Side-chain swaps in a minibinder against Trichuris major sperm protein

The starting design was a 63-residue minibinder modelled with its first helix lying across strands of the target, major sperm protein from Trichuris, and its second strand alongside. All structures and binding effects here come from computation, and none was observed experimentally.

Target sequence: MNGTQEKRIPGNLLIEPREEFEFDDLLDEKNQWVFRLTNLGSHTLAWLTVINNWKLLDVYPPCGLLRPSESVEAYVCCEFTESVTGCRSRDHISFQWTEVDDSLTEFDRSVFDGDVIIRRQSVIIKYNF

Starting binder: MRVTPRELYRRLAKLKRKARRRGGEAELHVISNEEQIFIYEGKILIIVFDKDTNTAEVEEVEV

The binder's Tyr9, Ala13 and Leu28 gathered around target Tyr60, while its Lys16, Arg17 and Arg20 formed salt bridges with target Asp58, Glu29 and Glu79, respectively. Further along, binder Ile31 made a backbone hydrogen bond with target Phe107. This was the initial working design, and each mutant was built on and compared with the working design of the moment.

A13V+I31W changed Ala13, which rested on target Tyr60 and Cys77, and Ile31, whose side chain lay against target Glu106. Predicted binding was weaker. Valine kept alanine's partners, and tryptophan kept the backbone bond but left Glu106. That loss may have mattered, though the swaps cannot be separated.

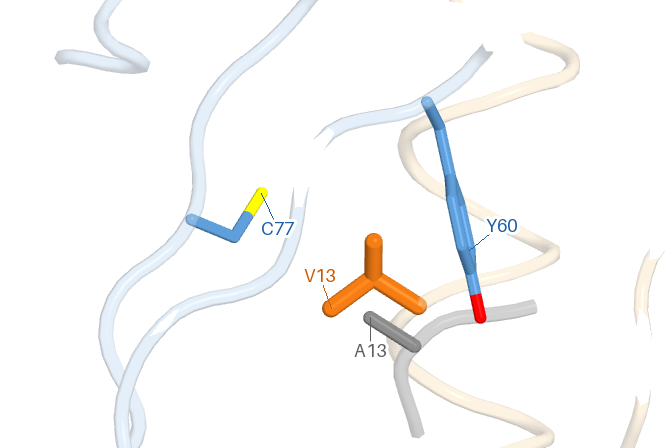
A13V beside target Tyr60 and Cys77, with the old side chain gray, the new one orange and target residues blue. Here and below, any dashes link polar atoms that lie close in one sampled model; the discussion ignores those that don't recur across predictions.

P5E+A13Y replaced Pro5, which grazed target Tyr75, and again Ala13. The computed binding was judged equivalent, so the starting design stayed. Tyrosine reached further, hydrogen bonding to the target backbone at Leu56 and Glu79. However, Glu5 sat near the like-charged target Glu73, and binder Lys51 lost its salt bridge to target Glu70, so gains and costs may have cancelled.

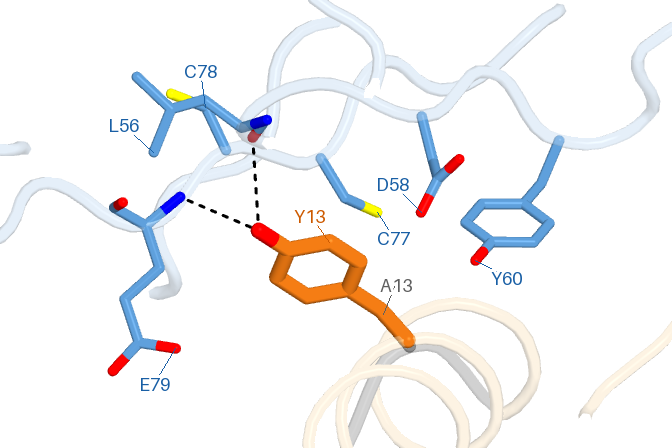
A13Y among target Leu56, Asp58, Tyr60, Cys77 and Glu79.

A13L changed only the alanine over target Tyr60 and Cys77. It improved predicted binding and became the working design. Leucine additionally reached target Asp58 and Tyr75, while binder Leu12 settled against Tyr60 and binder Arg17 engaged target Cys77 and Glu79. The longer nonpolar side chain probably filled space that alanine had left open.

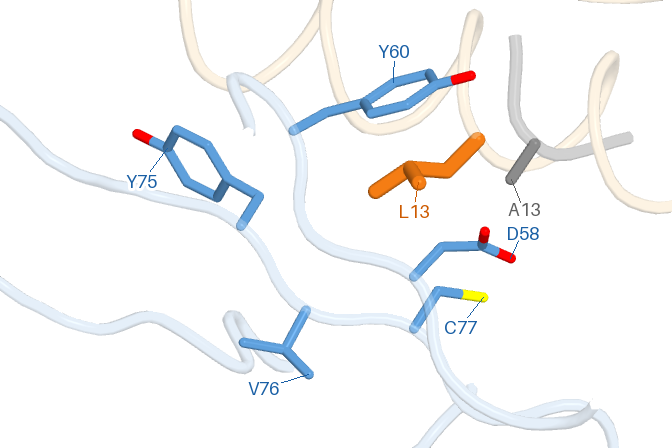
A13L with target Asp58, Tyr60, Tyr75 and Cys77.

Y9A+R20N removed the ring that lay on target Tyr60, Pro61 and Tyr75, and the arginine now paired with target Asp58. The mutant was likely a far looser binder, with no dependable placement on the target. Losing either the aromatic surface or the charge could have been responsible.

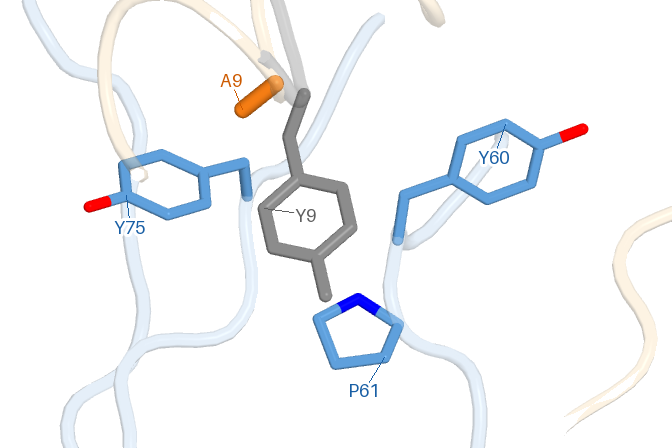
Y9A, overlaid on the earlier design's pose, with target Tyr60, Pro61 and Tyr75.

A26V+N33K altered Ala26, at the fringe of target Tyr60, and Asn33, which touched target Leu65 and hydrogen bonded to its backbone. Predicted affinity fell sharply, and the binding position became uncertain. Lysine may not reproduce asparagine's short hydrogen bond, or valine may have crowded its surroundings.

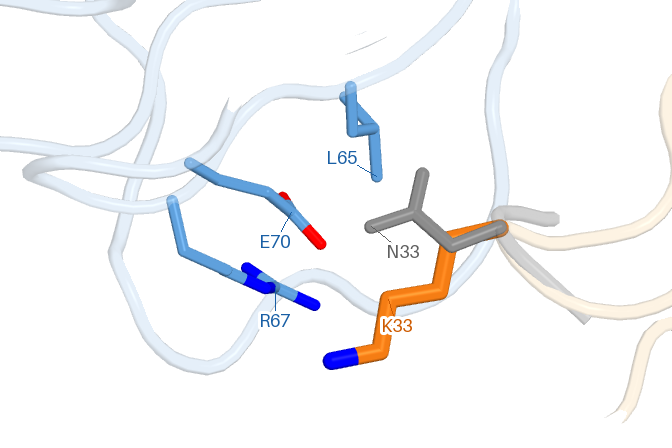
N33K, overlaid on the earlier design's pose, near target Leu65, Arg67 and Glu70.

F38I replaced a third-strand phenylalanine that leaned on target Tyr60. The binder was expected to hold on much more loosely, and no reliable complex emerged. A shorter, branched side chain presumably could not stand in for the ring, either against Tyr60 or within the binder's fold.

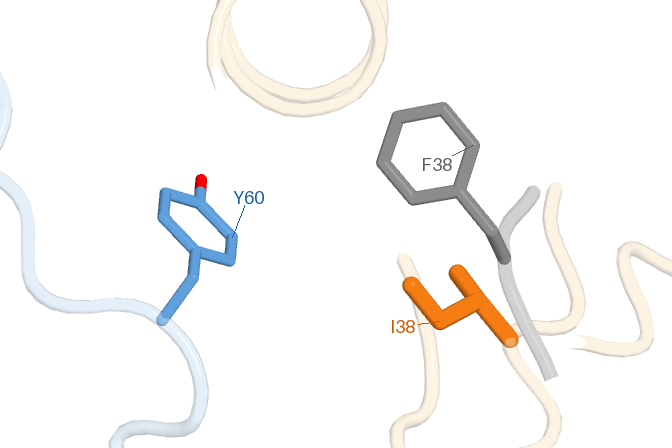
F38I next to target Tyr60.

R10Q+R21D took away Arg10, which brushed target Asp28 and Glu29, and Arg21, which paired with target Glu79. Modelled binding was much weaker. Gln10 hydrogen bonded to the backbone of target Lys30, but Asp21 found no lasting partner, and binder Leu13, Arg17 and Arg20 each lost contact with part of the target. Making the helix less positive probably suited this acidic surface poorly.

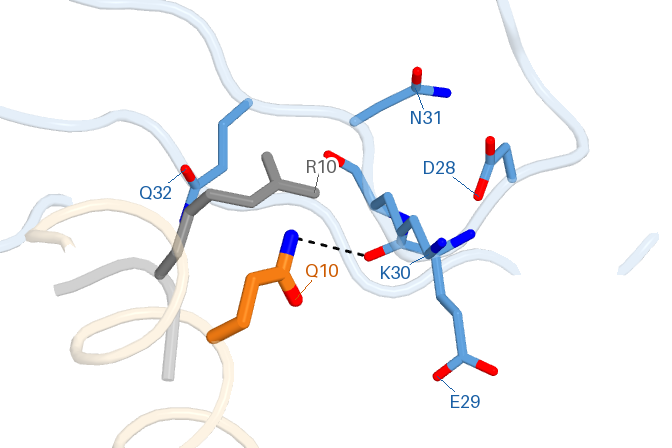
R10Q beside target Asp28, Glu29 and Lys30.

Y9G stripped away the side chain covering target Tyr60, Pro61 and Tyr75. Its predicted binding was judged far worse, and the binder could not be placed with confidence. This single swap pointed to Tyr9 as an anchor, although glycine may also have destabilized the helix.

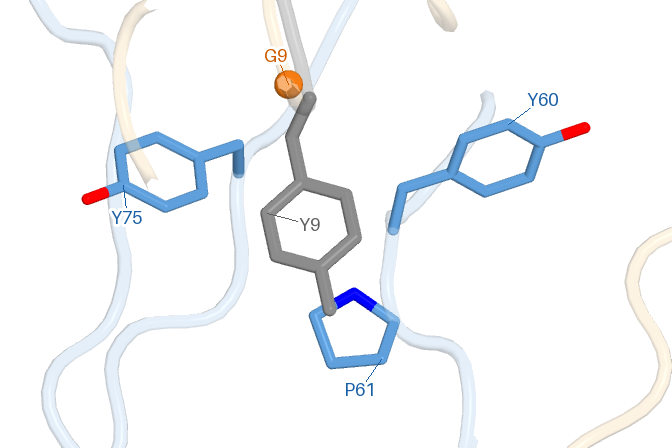
Y9G, overlaid on the earlier design's pose, with target Tyr60, Pro61 and Tyr75.

I31L+K51R made conservative swaps at Ile31, backbone-bonded to target Phe107, and Lys51, paired with target Glu70. The combination impaired predicted binding. Both interactions survived, so the contacts do not explain the decline.

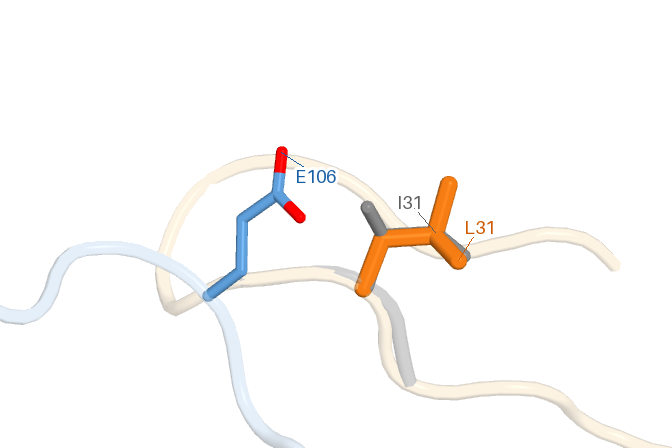
I31L near target Glu106.

L28F put a ring in place of the leucine resting on target Tyr60. The calculation indicated a far looser binder with no trustworthy pose. Phenylalanine was probably too bulky for a spot already shared with other binder side chains.

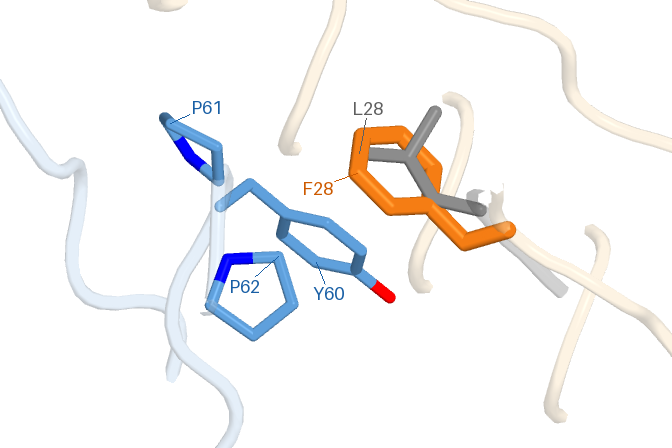
L28F with target Tyr60, Pro61 and Pro62.

R6K+K16R exchanged basic residues at Arg6, on target Tyr75, and Lys16, which by now touched target Asp58 and Tyr60 without a salt bridge. Predicted affinity rose, and this became the working design. Lys6 stayed on Tyr75, Arg16 kept lysine's partners while forming a salt bridge with Asp58, and binder Arg20 lay against target Lys55. Arginine's broad guanidinium group pairs well with a carboxylate, a plausible source of the gain.

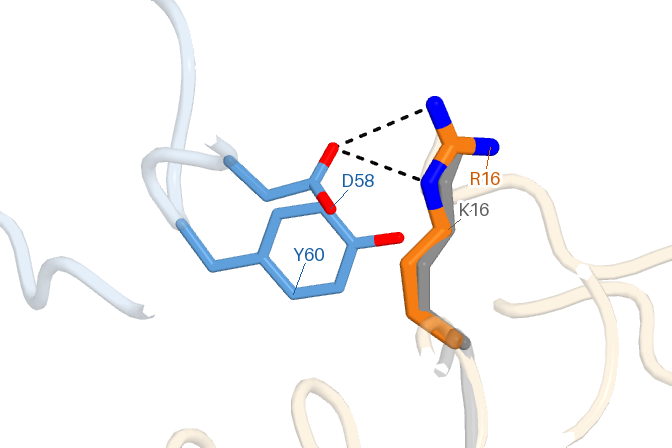
K16R with target Asp58 and Tyr60.

K6S+R17K changed Lys6, on target Tyr75, and Arg17, which touched target Cys77 and formed a salt bridge with target Glu79. The mutant was expected to hold on about as tightly, and was not kept. Serine still met Tyr75, while Lys17 touched only Glu79, without the bridge. That bridge seemed dispensable, unless serine compensated.

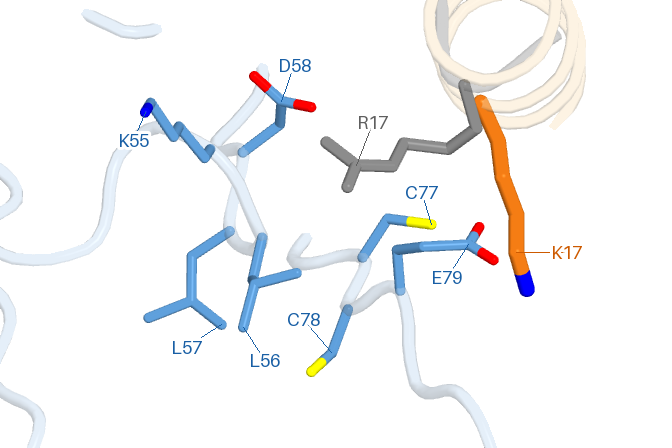
R17K near target Lys55, Cys77 and Glu79.

R20Q neutralized the arginine lying against target Lys55. Computed binding was far weaker, even though glutamine hydrogen bonded to the Lys55 backbone. The direct contacts hardly explain this, but the lost charge may have mattered near target Asp58 and Glu79, both partners of Arg20 in earlier models.

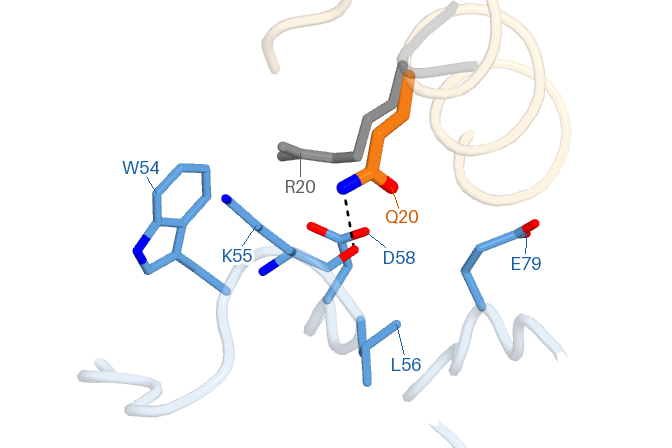
R20Q with target Lys55, Asp58 and Glu79.

Y9F+L13V trimmed Tyr9, over target Tyr60, Pro61 and Tyr75, and Leu13, which spanned target Asp58, Tyr60, Tyr75 and Cys77. Predicted binding was judged much worse, with no well-defined complex. Valine's shorter reach is a reasonable suspect, but the missing tyrosine hydroxyl could also have contributed.

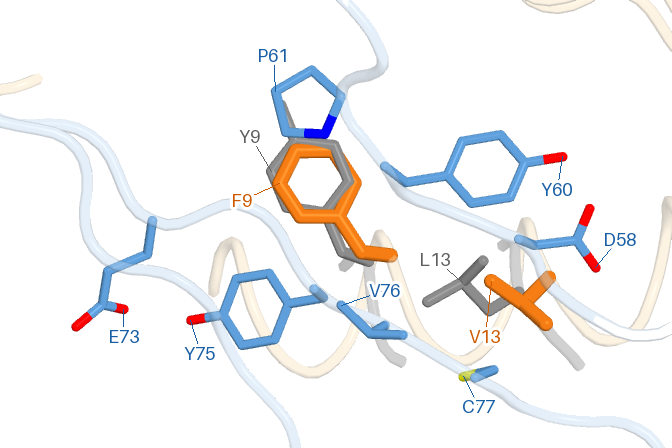
Y9F+L13V with target Asp58, Tyr60, Pro61, Tyr75 and Cys77.

K6R returned arginine to the position touching target Tyr75. It did not appreciably move predicted binding, so Lys6 stayed. The Tyr75 contact persisted, and because this mutant kept Arg16, the earlier gain from R6K+K16R most likely came from K16R.

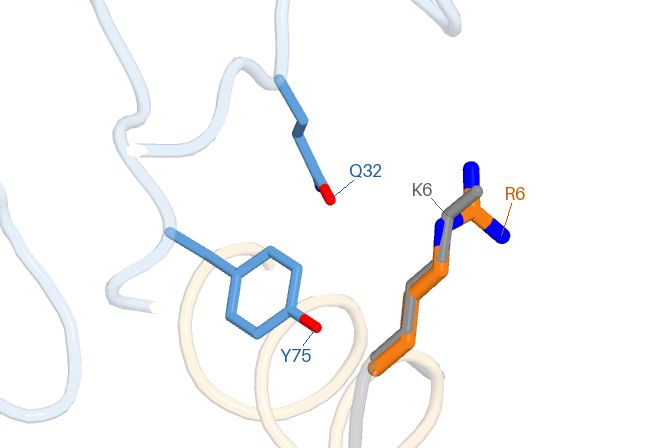
K6R beside target Gln32 and Tyr75.

L13Y enlarged the leucine spanning target Asp58, Tyr60, Tyr75 and Cys77. The mutant was predicted to be far looser. Tyrosine again bonded to the target backbone at Leu56 and Glu79, but it missed Tyr75, while binder Leu12 and Arg16 lost target Tyr60 and binder Arg17 lost target Cys77. The ring apparently disturbed the close fit that leucine allowed, consistent with its bringing no net gain over alanine in P5E+A13Y.

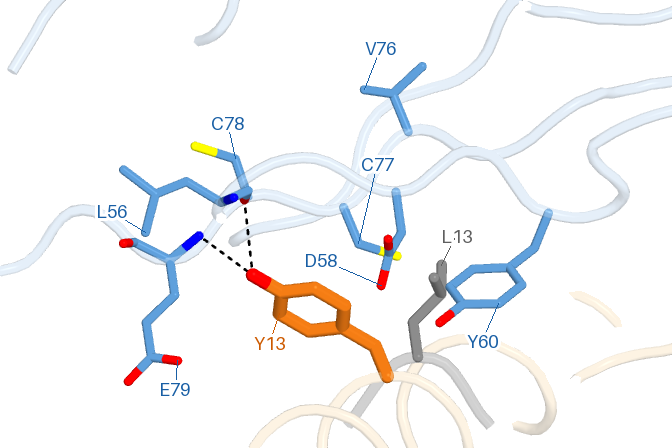
L13Y among target Leu56, Asp58, Tyr60, Cys77 and Glu79.

L28I+I31P altered Leu28, on target Tyr60, and Ile31, backbone-bonded to target Phe107. Predicted affinity dropped steeply, and the binder's placement was unreliable. Proline has no amide hydrogen to donate and distorts strands, though isoleucine's different branching may also have fitted Tyr60 badly.

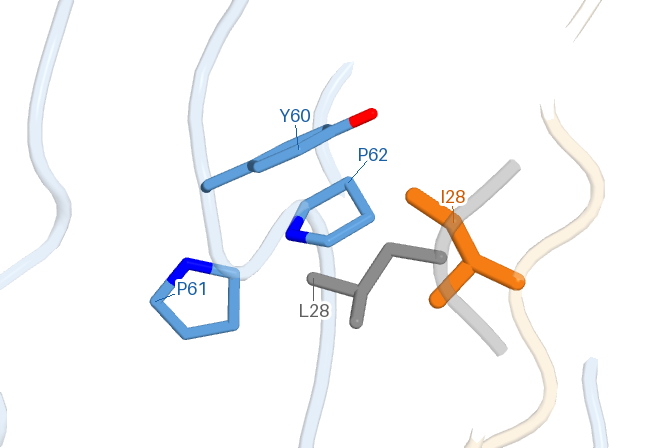
L28I, overlaid on the earlier design's pose, with target Tyr60, Pro61 and Pro62.

R21H+V30I changed Arg21, paired with target Glu79, and Val30, which rested on target Cys63. The binder was expected to hold on more loosely. Ile30 added a contact with target Pro62, but His21 had no stable partner and binder Arg20 left target Lys55. As with R10Q+R21D, losing the Glu79 salt bridge was a plausible cause, though it was never tested alone.

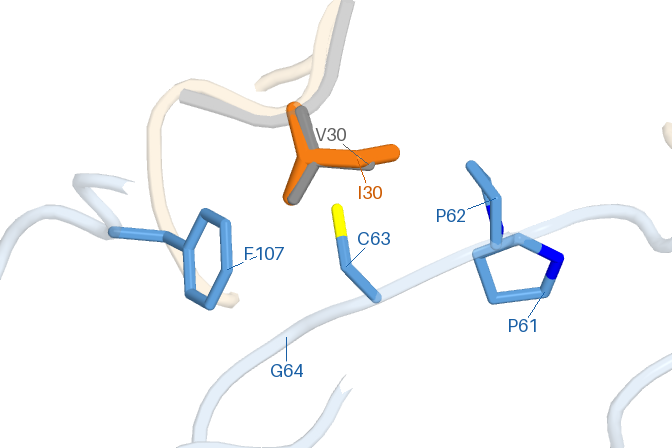
V30I with target Pro62, Cys63 and Phe107.

The best design overall was the one carrying R6K+A13L+K16R. Its predicted binding was far better than the starting design's, and its interface was modelled with confidence.

Final binder: MRVTPKELYRRLLKLRRKARRRGGEAELHVISNEEQIFIYEGKILIIVFDKDTNTAEVEEVEV

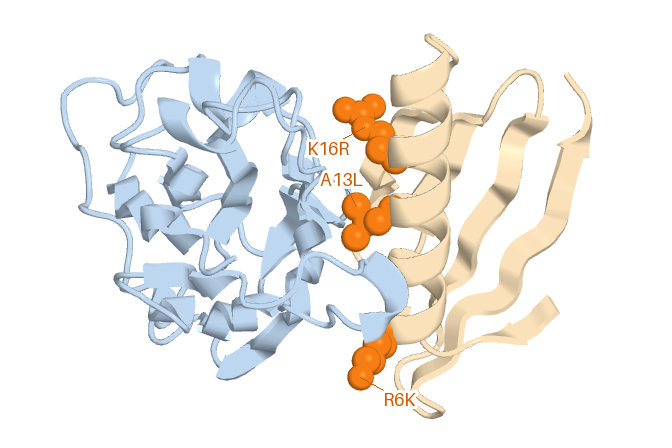
The final complex, with the target pale blue, the binder pale orange and the side chains that differ from the start as orange spheres.

For this target, the predictions favor a closely fitted cluster around its Tyr60, with binder Tyr9 and Phe38 supplying rings and Leu12, Leu13 and Leu28 supplying aliphatic surface. Shrinking positions 9 or 38, or putting a ring in place of leucine at 13 or 28, is best avoided. Beside that cluster, they favor positive charge toward target Asp58 and Glu79, with arginine at binder positions 16 and 20 and probably 21, where neutral or acidic replacements accompanied losses. Positions 6 and 17 appear more forgiving. On the weaker evidence of paired swaps, they also favor keeping binder Ile31 for its backbone bond to target Phe107, with no proline there, and binder Asn33 against target Leu65.